# Reading a Helix-and-Strand Surface: A Nanobody Against Acetolactate Synthase

The surface covered here is a mixed one: one face of a helix, and beside it strands carrying both charged and greasy side chains. It belongs to acetolactate synthase from Candidatus Kaiserbacteria, and the sequence shown may be a single domain of it. The enzyme family catalyses an early step in making branched-chain amino acids. The binder is a nanobody, a single antibody domain that meets its target mainly through three loops, CDR1 to CDR3.

Target sequence: MRYEIRITSENAPGTLYRIAGTMLRKKINIESLHVQEIDPVRHLSQFTIEIFLEPDLMEKLIKQIQRIVEVTEAKYLAIGENGKA

Starting nanobody sequence: QVQLQESGGGLVQAGGSLKLSCTASGLTSSINAMGWFRQIARKKREFVASISLIGGRTNYLDSVKGRFIISRDDAKNTLYLQMNSLKPEDTAVYYCAASQWAGFLRSEEDFAYWGQGTQVTVSS

Modelled complex:
């Protein structure tokens, strides 16, 4: 299944490294990555990531992303063959 | 094309309990998370609780954790908020919301569908 992941985090050094490390440890290839500051007052950034992963494993992945101390919100959406829910 | 209808609001004395309900109808197969927000008079609408319908993950506003319990009856497409040990500060209009996203949701902008709101008034 193809997934879009959106991660909201504090804009701190090493946040991207920790997110990418989680993917590497799970042997997940990052197919697309975009990062943008979304709240300059609160210094929040949003990562938009596309991956392929089995549905059963997606819940485990999102839990591990949420444990990253800088991450305030982590969500995902199936965008598979037609992107329909 | 999802419609949300809240019920269960009302007047209750401090220390009391209320249970809010929210029934979803329409194209509900696209919903992967639901939540409750509230608007206290003269304040911005704030997150109260959410539940991911995939995996059942819950989030709570710190000030309601331990007093409020979010739950869902999948067979009835109904979201609940059990509110215990109510305080005057909990007085607000409570809104049900739904999202196509799954996971850990707290932000108002992540929810595409909203109910009309139900008033909860807690008297001292």
């Amino acid at each position: 299944m193809r997934y879009e992941i959106r991660i909201t985090s504090e804009n701190a050094p090493g946040t991207l490294y920790r997110i990418a490390g989680t993917m590497l440890r799970k042997k997940i290839n990052i197919e697309s990555l975009h990062v943008q500051e979304i709240d300059p007052v609160r210094h929040l950034s949003q990562f938009t990531i596309e991956i392929f992963l089995e549905p059963d494993l997606m819940e485990k992945l999102i839990k591990q992303i949420q444990r990253i101390v800088e991450v305030t919100e982590a969500k995902y959406l199936a965008i598979g063959e037609n992107g329909k829910a | 094309q999802v419609q949300l209808q809240e019920s269960g609001g009302g007047l209750v004395q401090a220390g009391g309990s209320l249970k809010l309900s929210c029934t979803a109808s329409g194209l509900t197969s696209s919903i992967n998370a639901m939540g409750w927000f509230r608007q206290i008079a003269r304040k911005k609408r704030e997150f109260v609780a959410s539940i991911s319908l995939i995996g059942g993950r819950t989030n709570y506003l710190d000030s309601v954790k331990g007093r409020f319990i979010i739950s869902r009856d999948d067979a009835k497409n109904t979201l609940y908020l059990q509110m215990n040990s109510l305080k005057p500060e909990d007085t607000a209009v409570y809104y049900c919301a739904a999202s196509q996203w799954a996971g850990f949701l707290r932000s108002e902008e992540d929810f595409a569908y909203w109910g009309q709101g139900t008033q909860v008034t807690v008297s001292s």

Residues are numbered sequentially along each chain. On the target, the helix offers Glu59, Ile62, Lys63 and Gln66, while the strands offer Glu4, Arg6 and Thr8 and the run from Thr72 to Leu77. In the starting model, CDR2 lay near Glu59 and Lys63, and CDR3 crossed the strands and reached the helix. Every structure, gain, loss and tie described below was computed, not measured.

Each variant was built on the template, meaning the best design up to that point.

## 1. R57Y + R106H

Arg57, in CDR2, lay against target Lys63 despite their like charges. Arg106, in CDR3, hydrogen-bonded to target Glu73 through its backbone. This variant made both changes, and its predicted affinity was essentially level with the template's, which was kept. Tyr57 rested on Glu59 and Lys63, and the His106 side chain bonded to the backbone of Thr72. New contacts probably offset lost ones, though the two changes cannot be separated.

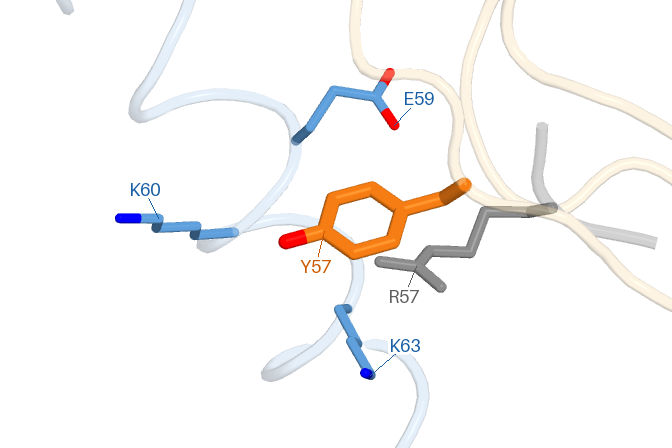
R57Y beside target residues Glu59, Lys60 and Lys63, with the old side chain in gray, the new one in orange and the target's residues in blue. The close-ups each come from a single predicted structure, whose polar contacts are dashed; some don't hold up in repeat predictions, and the text doesn't count them.

## 2. W101Y

Trp101, in CDR3, covered a broad strand patch: target Glu4, Arg6, Lys75, Tyr76 and Leu77. The single change here was to Tyr, still aromatic but smaller and more polar. The variant scored below the template in the predictions, and the template stayed. The model no longer placed the loop reliably, so no new contacts can be described. Tyr may simply have offered too little nonpolar surface.

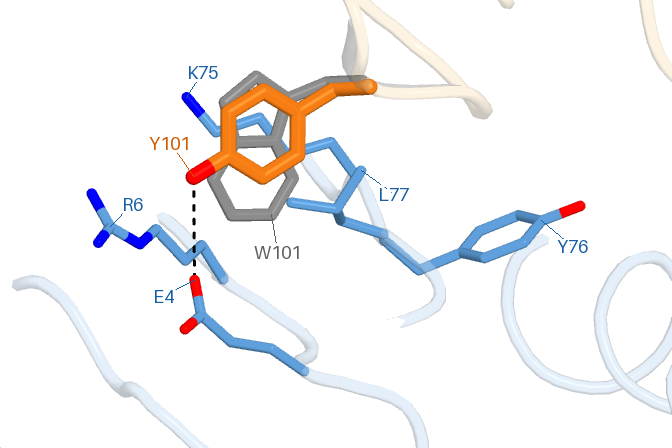
W101Y at target residues Glu4, Arg6, Lys75, Tyr76 and Leu77.

## 3. S30A + W101V

Ser30, in CDR1, had no lasting contact with the target; Trp101 still spanned its strand patch. Ser30 became Ala and Trp101 became Val. Computed binding went down sharply, and neither change was kept. With no dependable placement, the contacts cannot explain the drop. The loss of Trp's large aromatic surface is a plausible cause, but the pair was tested only together.

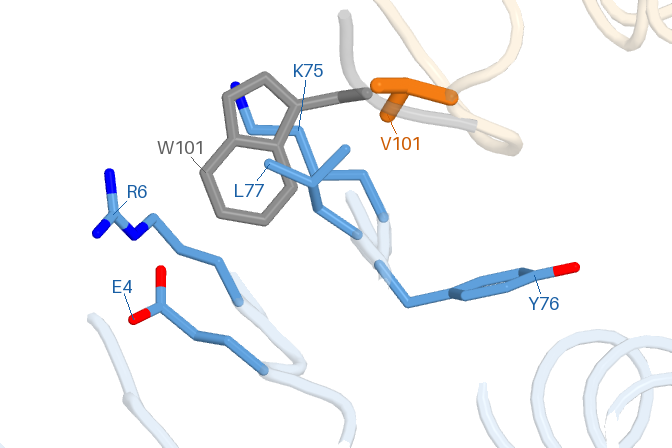
W101V at target residues Glu4, Arg6, Lys75, Tyr76 and Leu77.

## 4. W101T + A102V + F104Y

Three CDR3 residues changed at once. Trp101 held the strand patch. Ala102 paired backbone to backbone with target Tyr76 and touched it. Phe104 lay on the helix at Ile62, Lys63 and Gln66 and paired through its backbone with Ala74. The combination was predicted to impair binding severely, leaving the template in place. The model settled on no reliable arrangement. Less nonpolar contact from the small, polar Thr101 may have contributed, but the three effects remain entangled.

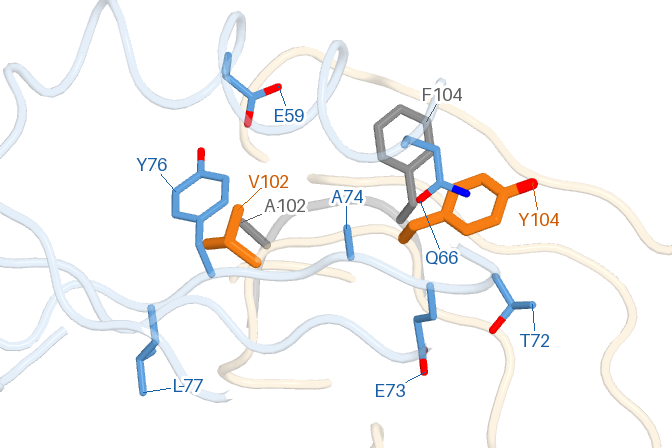
F104Y and A102V, laid onto the earlier design's pose, near target residues Gln66, Ala74, Tyr76 and Leu77.

## 5. I54D + L105A + R106E

Ile54, in CDR2, rested on target Glu59; Leu105, in CDR3, covered Lys75; Arg106 held Glu73 through its backbone. The variant replaced them with Asp, Ala and Glu. It scored far below the template by computation, and the template was retained. No trustworthy pose emerged. Two new negative charges near Glu59 and Glu73 could have caused repulsion, though no single change can be blamed.

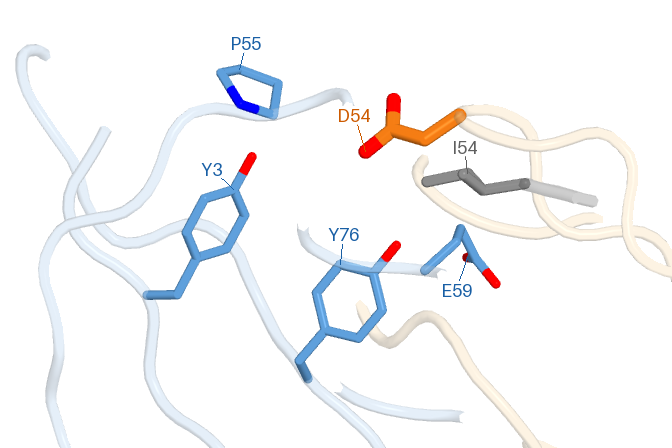
I54D near target residues Tyr3, Glu59 and Tyr76.

## 6. L105Y

Leu105 touched only target Lys75. Here it alone became Tyr, which is larger, aromatic and able to hydrogen-bond. Predicted affinity increased greatly, and L105Y entered the template. Tyr105 now lay against both Glu73 and Lys75, although neighbouring Ser107 lost its hydrogen bond to Glu73. The wider contact of the bigger side chain probably outweighed that loss.

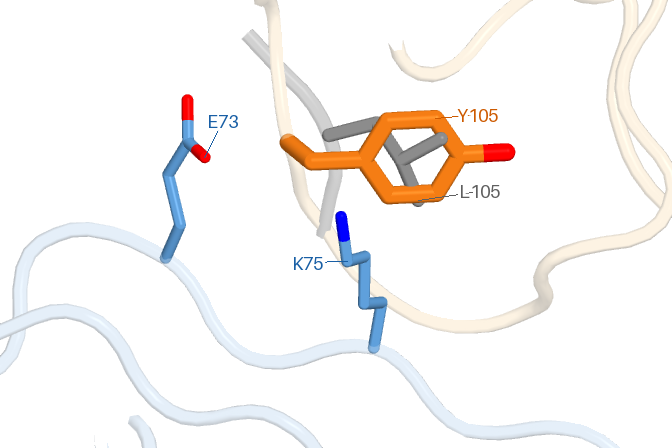
L105Y between target residues Glu73 and Lys75.

## 7. S52N + D110S

Ser52, in CDR2, made no steady contact with the target. Asp110, in CDR3, formed a salt bridge with target Lys75 but also sat close to the like-charged Glu73. The changes were to Asn and Ser. The variant was predicted to improve binding, and both changes joined L105Y in the template. Asn52 only grazed Glu59, Ser110 hydrogen-bonded to Lys75, and Ser107 bonded to Glu73 through both backbone and side chain. Relief of the repulsion between Asp110 and Glu73 may have helped, but the pair was not separated.

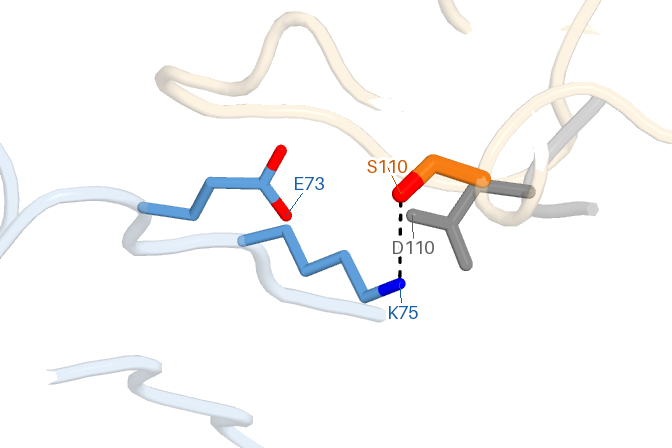
D110S near target residues Glu73 and Lys75.

## 8. F104L

In the updated template, Phe104 touched helix residue Gln66 and kept its backbone pairing with Ala74. This variant changed it to Leu, nonpolar but smaller and not aromatic. Computed binding fell steeply, so Phe104 remained. Leu104 moved onto Lys75, while Tyr105 lost Glu73 and Lys75 and Arg106 lost its backbone bond to Glu73. New contacts from Gly103, Ser107 and Ser110 did not compensate. Leu probably could not replace the contact area of the aromatic ring.

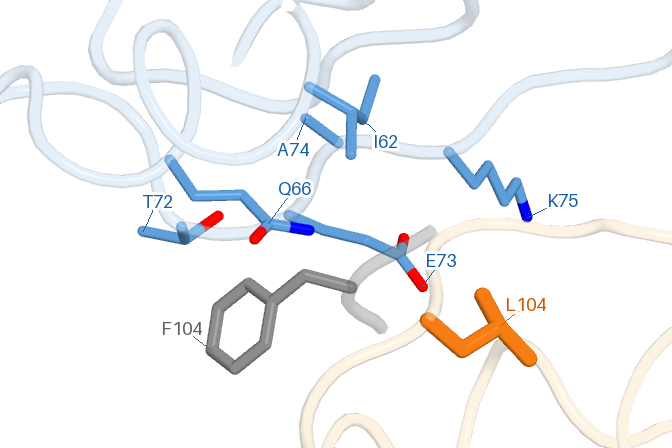
F104L near target residues Ile62, Gln66, Ala74 and Lys75.

## 9. I54K

Ile54 still rested on target Glu59. Its replacement, Lys, carried a positive charge towards that acidic residue. The variant scored about even with the template in the predictions, and Ile54 was kept. Lys54 made no lasting contact, so the expected attraction to Glu59 did not appear in the model. The Ile contact was apparently worth little by itself.

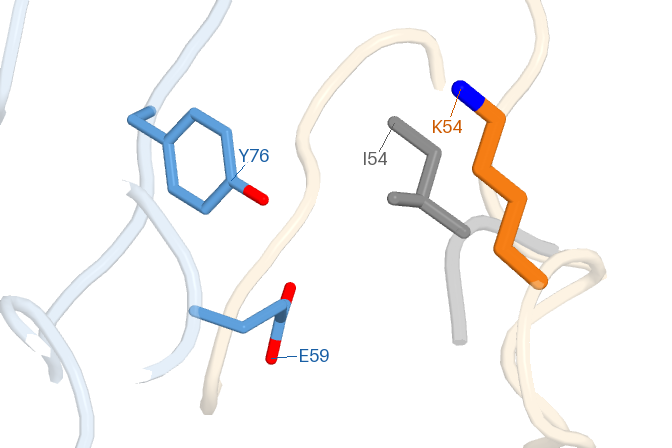
I54K near target residues Glu59 and Tyr76.

## 10. I54E + A102F + F104L

Ile54 touched target Glu59, Ala102 paired with Tyr76, and Phe104 joined Gln66 and Ala74. They became Glu, Phe and Leu. Predicted affinity decreased, and the template stood. Phe102 and Leu104 kept the contacts of the residues they replaced, but Glu54 lost touch with the target and the binder's own Glu109 came close to Glu73. Added repulsion between acidic groups is one possible reason; the contacts do not settle which change mattered.

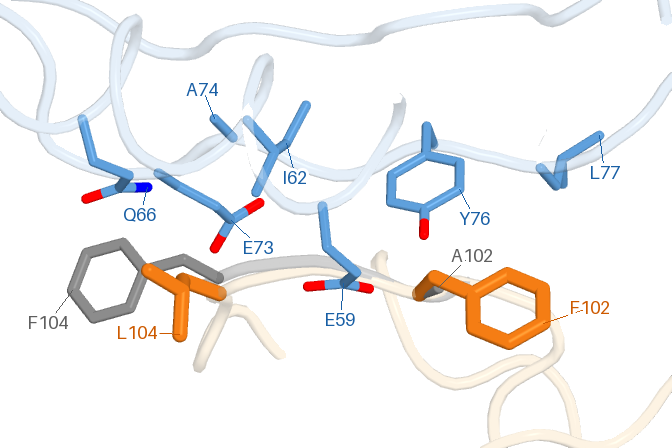
F104L and A102F near target residues Ile62, Gln66, Ala74, Tyr76 and Leu77.

## 11. N32R + F104D

Asn32, in CDR1, had no steady target contact, whereas Phe104 lay on Gln66 and paired with Ala74. The changes introduced Arg and Asp. The variant was predicted to bind far less well than the template, which went forward unchanged. Its pose could not be modelled with confidence. A charged Asp is a poor stand-in for a nonpolar aromatic ring, a likely but unisolated cause.

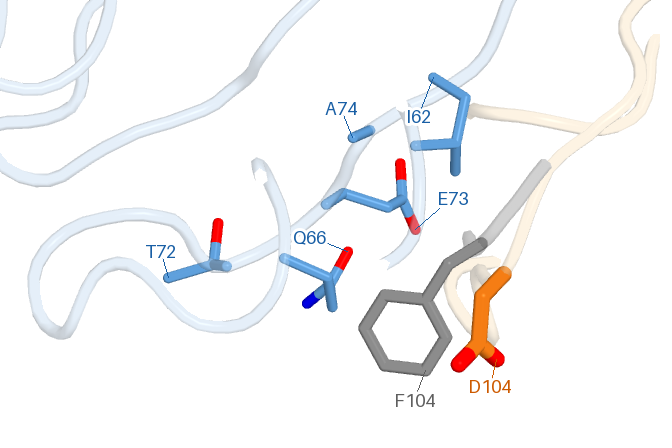
F104D near target residues Ile62, Gln66, Glu73 and Ala74.

## 12. A102P + S110N

Ala102 paired backbone to backbone with target Tyr76, and Ser110 hydrogen-bonded to Lys75. They became Pro and Asn. Computed binding dropped by a large margin, and neither change was adopted. The model offered no dependable contacts. Proline lacks the backbone N–H of other residues and stiffens the chain, so it may have upset the pairing, though S110N could also have contributed.

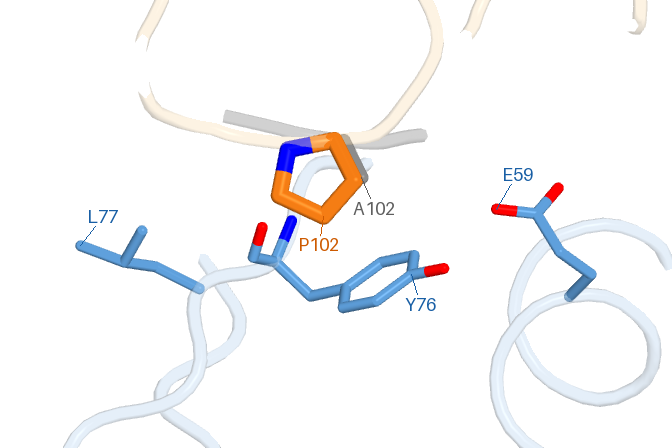
A102P, laid onto the earlier design's pose, near target residues Glu59, Tyr76 and Leu77.

## 13. R57S + R106N + S107K

In the template, Arg57 formed a salt bridge with target Glu59 and a hydrogen bond to Gln66. Arg106 and Ser107 both held Glu73, the former through its backbone. The replacements were Ser, Asn and Lys. This variant scored far below the template in the predictions, and none of them was kept. The binder shifted: Ser57 still bonded to Glu59, but Asn106 and Lys107 had no steady contacts, and Phe104 lost Gln66 and Ala74. New bonds from Asn52 did not make up for this. Losing the charge pairing at Arg57 may have contributed, among three inseparable changes.

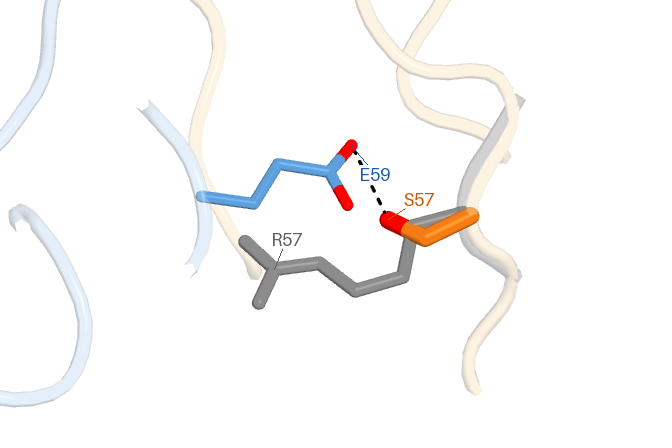
R57S near target residue Glu59, with the old binder laid onto the new pose.

## 14. Q100R + Y105L + S107N

Gln100, in CDR3, grazed target Leu77; Tyr105 covered Glu73 and Lys75; Ser107 hydrogen-bonded to Glu73. The variant introduced Arg and Asn and returned position 105 to Leu. Predicted affinity increased, and all three changes entered the template. Arg100 still only grazed Leu77, and Leu105 kept Lys75 alone. Asn107 reached both Thr8 and Glu73, while Asn52 bonded to Glu59 and Ser110 to Glu73. Asn's larger polar side chain plausibly helped, but the gain belongs to the combination.

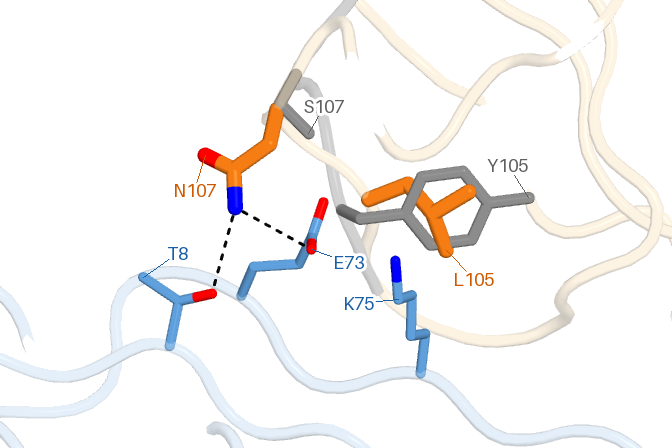
S107N and Y105L near target residues Thr8, Glu73 and Lys75.

## 15. W101F + S110H

Trp101 still covered target Glu4, Arg6, Lys75, Tyr76 and Leu77, and Ser110 now bonded to both Glu73 and Lys75. They became Phe and His. The variant was predicted to impair binding heavily, so the template was unchanged. No reliable pose was available to show why. Phe is aromatic but smaller than Trp, and His is bulkier than Ser; either difference could have mattered.

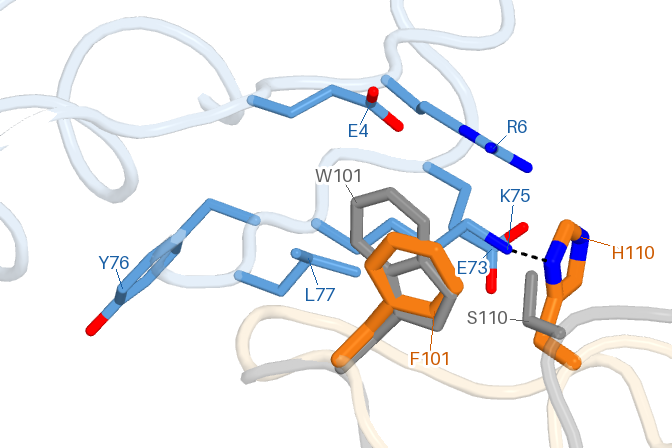
W101F and S110H near target residues Glu4, Arg6, Glu73, Lys75, Tyr76 and Leu77.

## 16. W101L

Trp101 alone was changed, this time to Leu, which is nonpolar but has no aromatic ring. Computed binding went down greatly, and Trp101 stayed. Leu101 touched only Lys75 and Leu77, and Asn107 lost its bond to Thr8. The smaller side chain probably left much of the strand patch uncovered.

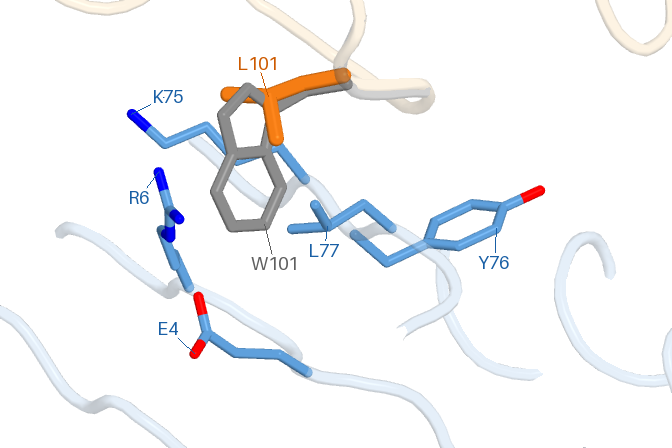
W101L at target residues Glu4, Arg6, Lys75, Tyr76 and Leu77.

## The best design and what this target wants

The best design was the template from variant 14, predicted to bind far better than the start. It differed from the start by S52N, Q100R, S107N and D110S, with Leu again at position 105.

Final nanobody sequence: QVQLQESGGGLVQAGGSLKLSCTASGLTSSINAMGWFRQIARKKREFVASINLIGGRTNYLDSVKGRFIISRDDAKNTLYLQMNSLKPEDTAVYYCAASRWAGFLRNEESFAYWGQGTQVTVSS

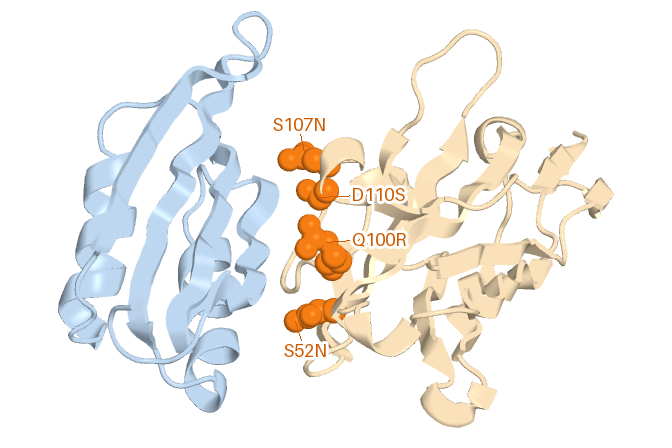
The whole final complex, with the target in pale blue, the binder in pale orange and the side chains that differ from the start as orange spheres.

The predictions favor a large aromatic anchor at binder position 101, specifically Trp, over target Glu4, Arg6, Lys75, Tyr76 and Leu77. Tyr and Leu each lost when tested alone, and Phe, Val and Thr appeared only in losing combinations. Position 104 favors Phe against the helix: Leu alone lost heavily, and variants carrying Tyr or Asp also fell. Between these anchors, Ala102 is the safest choice, since Val, Phe and Pro occurred only in losing combinations, and its backbone pairing with Tyr76 deserves protection.

Around target Glu73 and Lys75, small or medium polar side chains look suitable: Asn at 107 and Ser at 110, although both arrived with other changes. Position 105 can use Tyr or Leu, depending on its surroundings. Arg106 made its contact through the backbone, and His was tolerated there alongside R57Y.

Near target Glu59, Arg57 can supply a salt bridge and Asn52 a hydrogen bond, but Tyr57 was tolerated in combination. Position 54 accepted Ile or Lys about equally. What the predictions most advise against is shrinking Trp101 or Phe104. Extra acidic side chains facing Glu59 or Glu73 also look unwise, with less certainty, because they were tested only in combinations.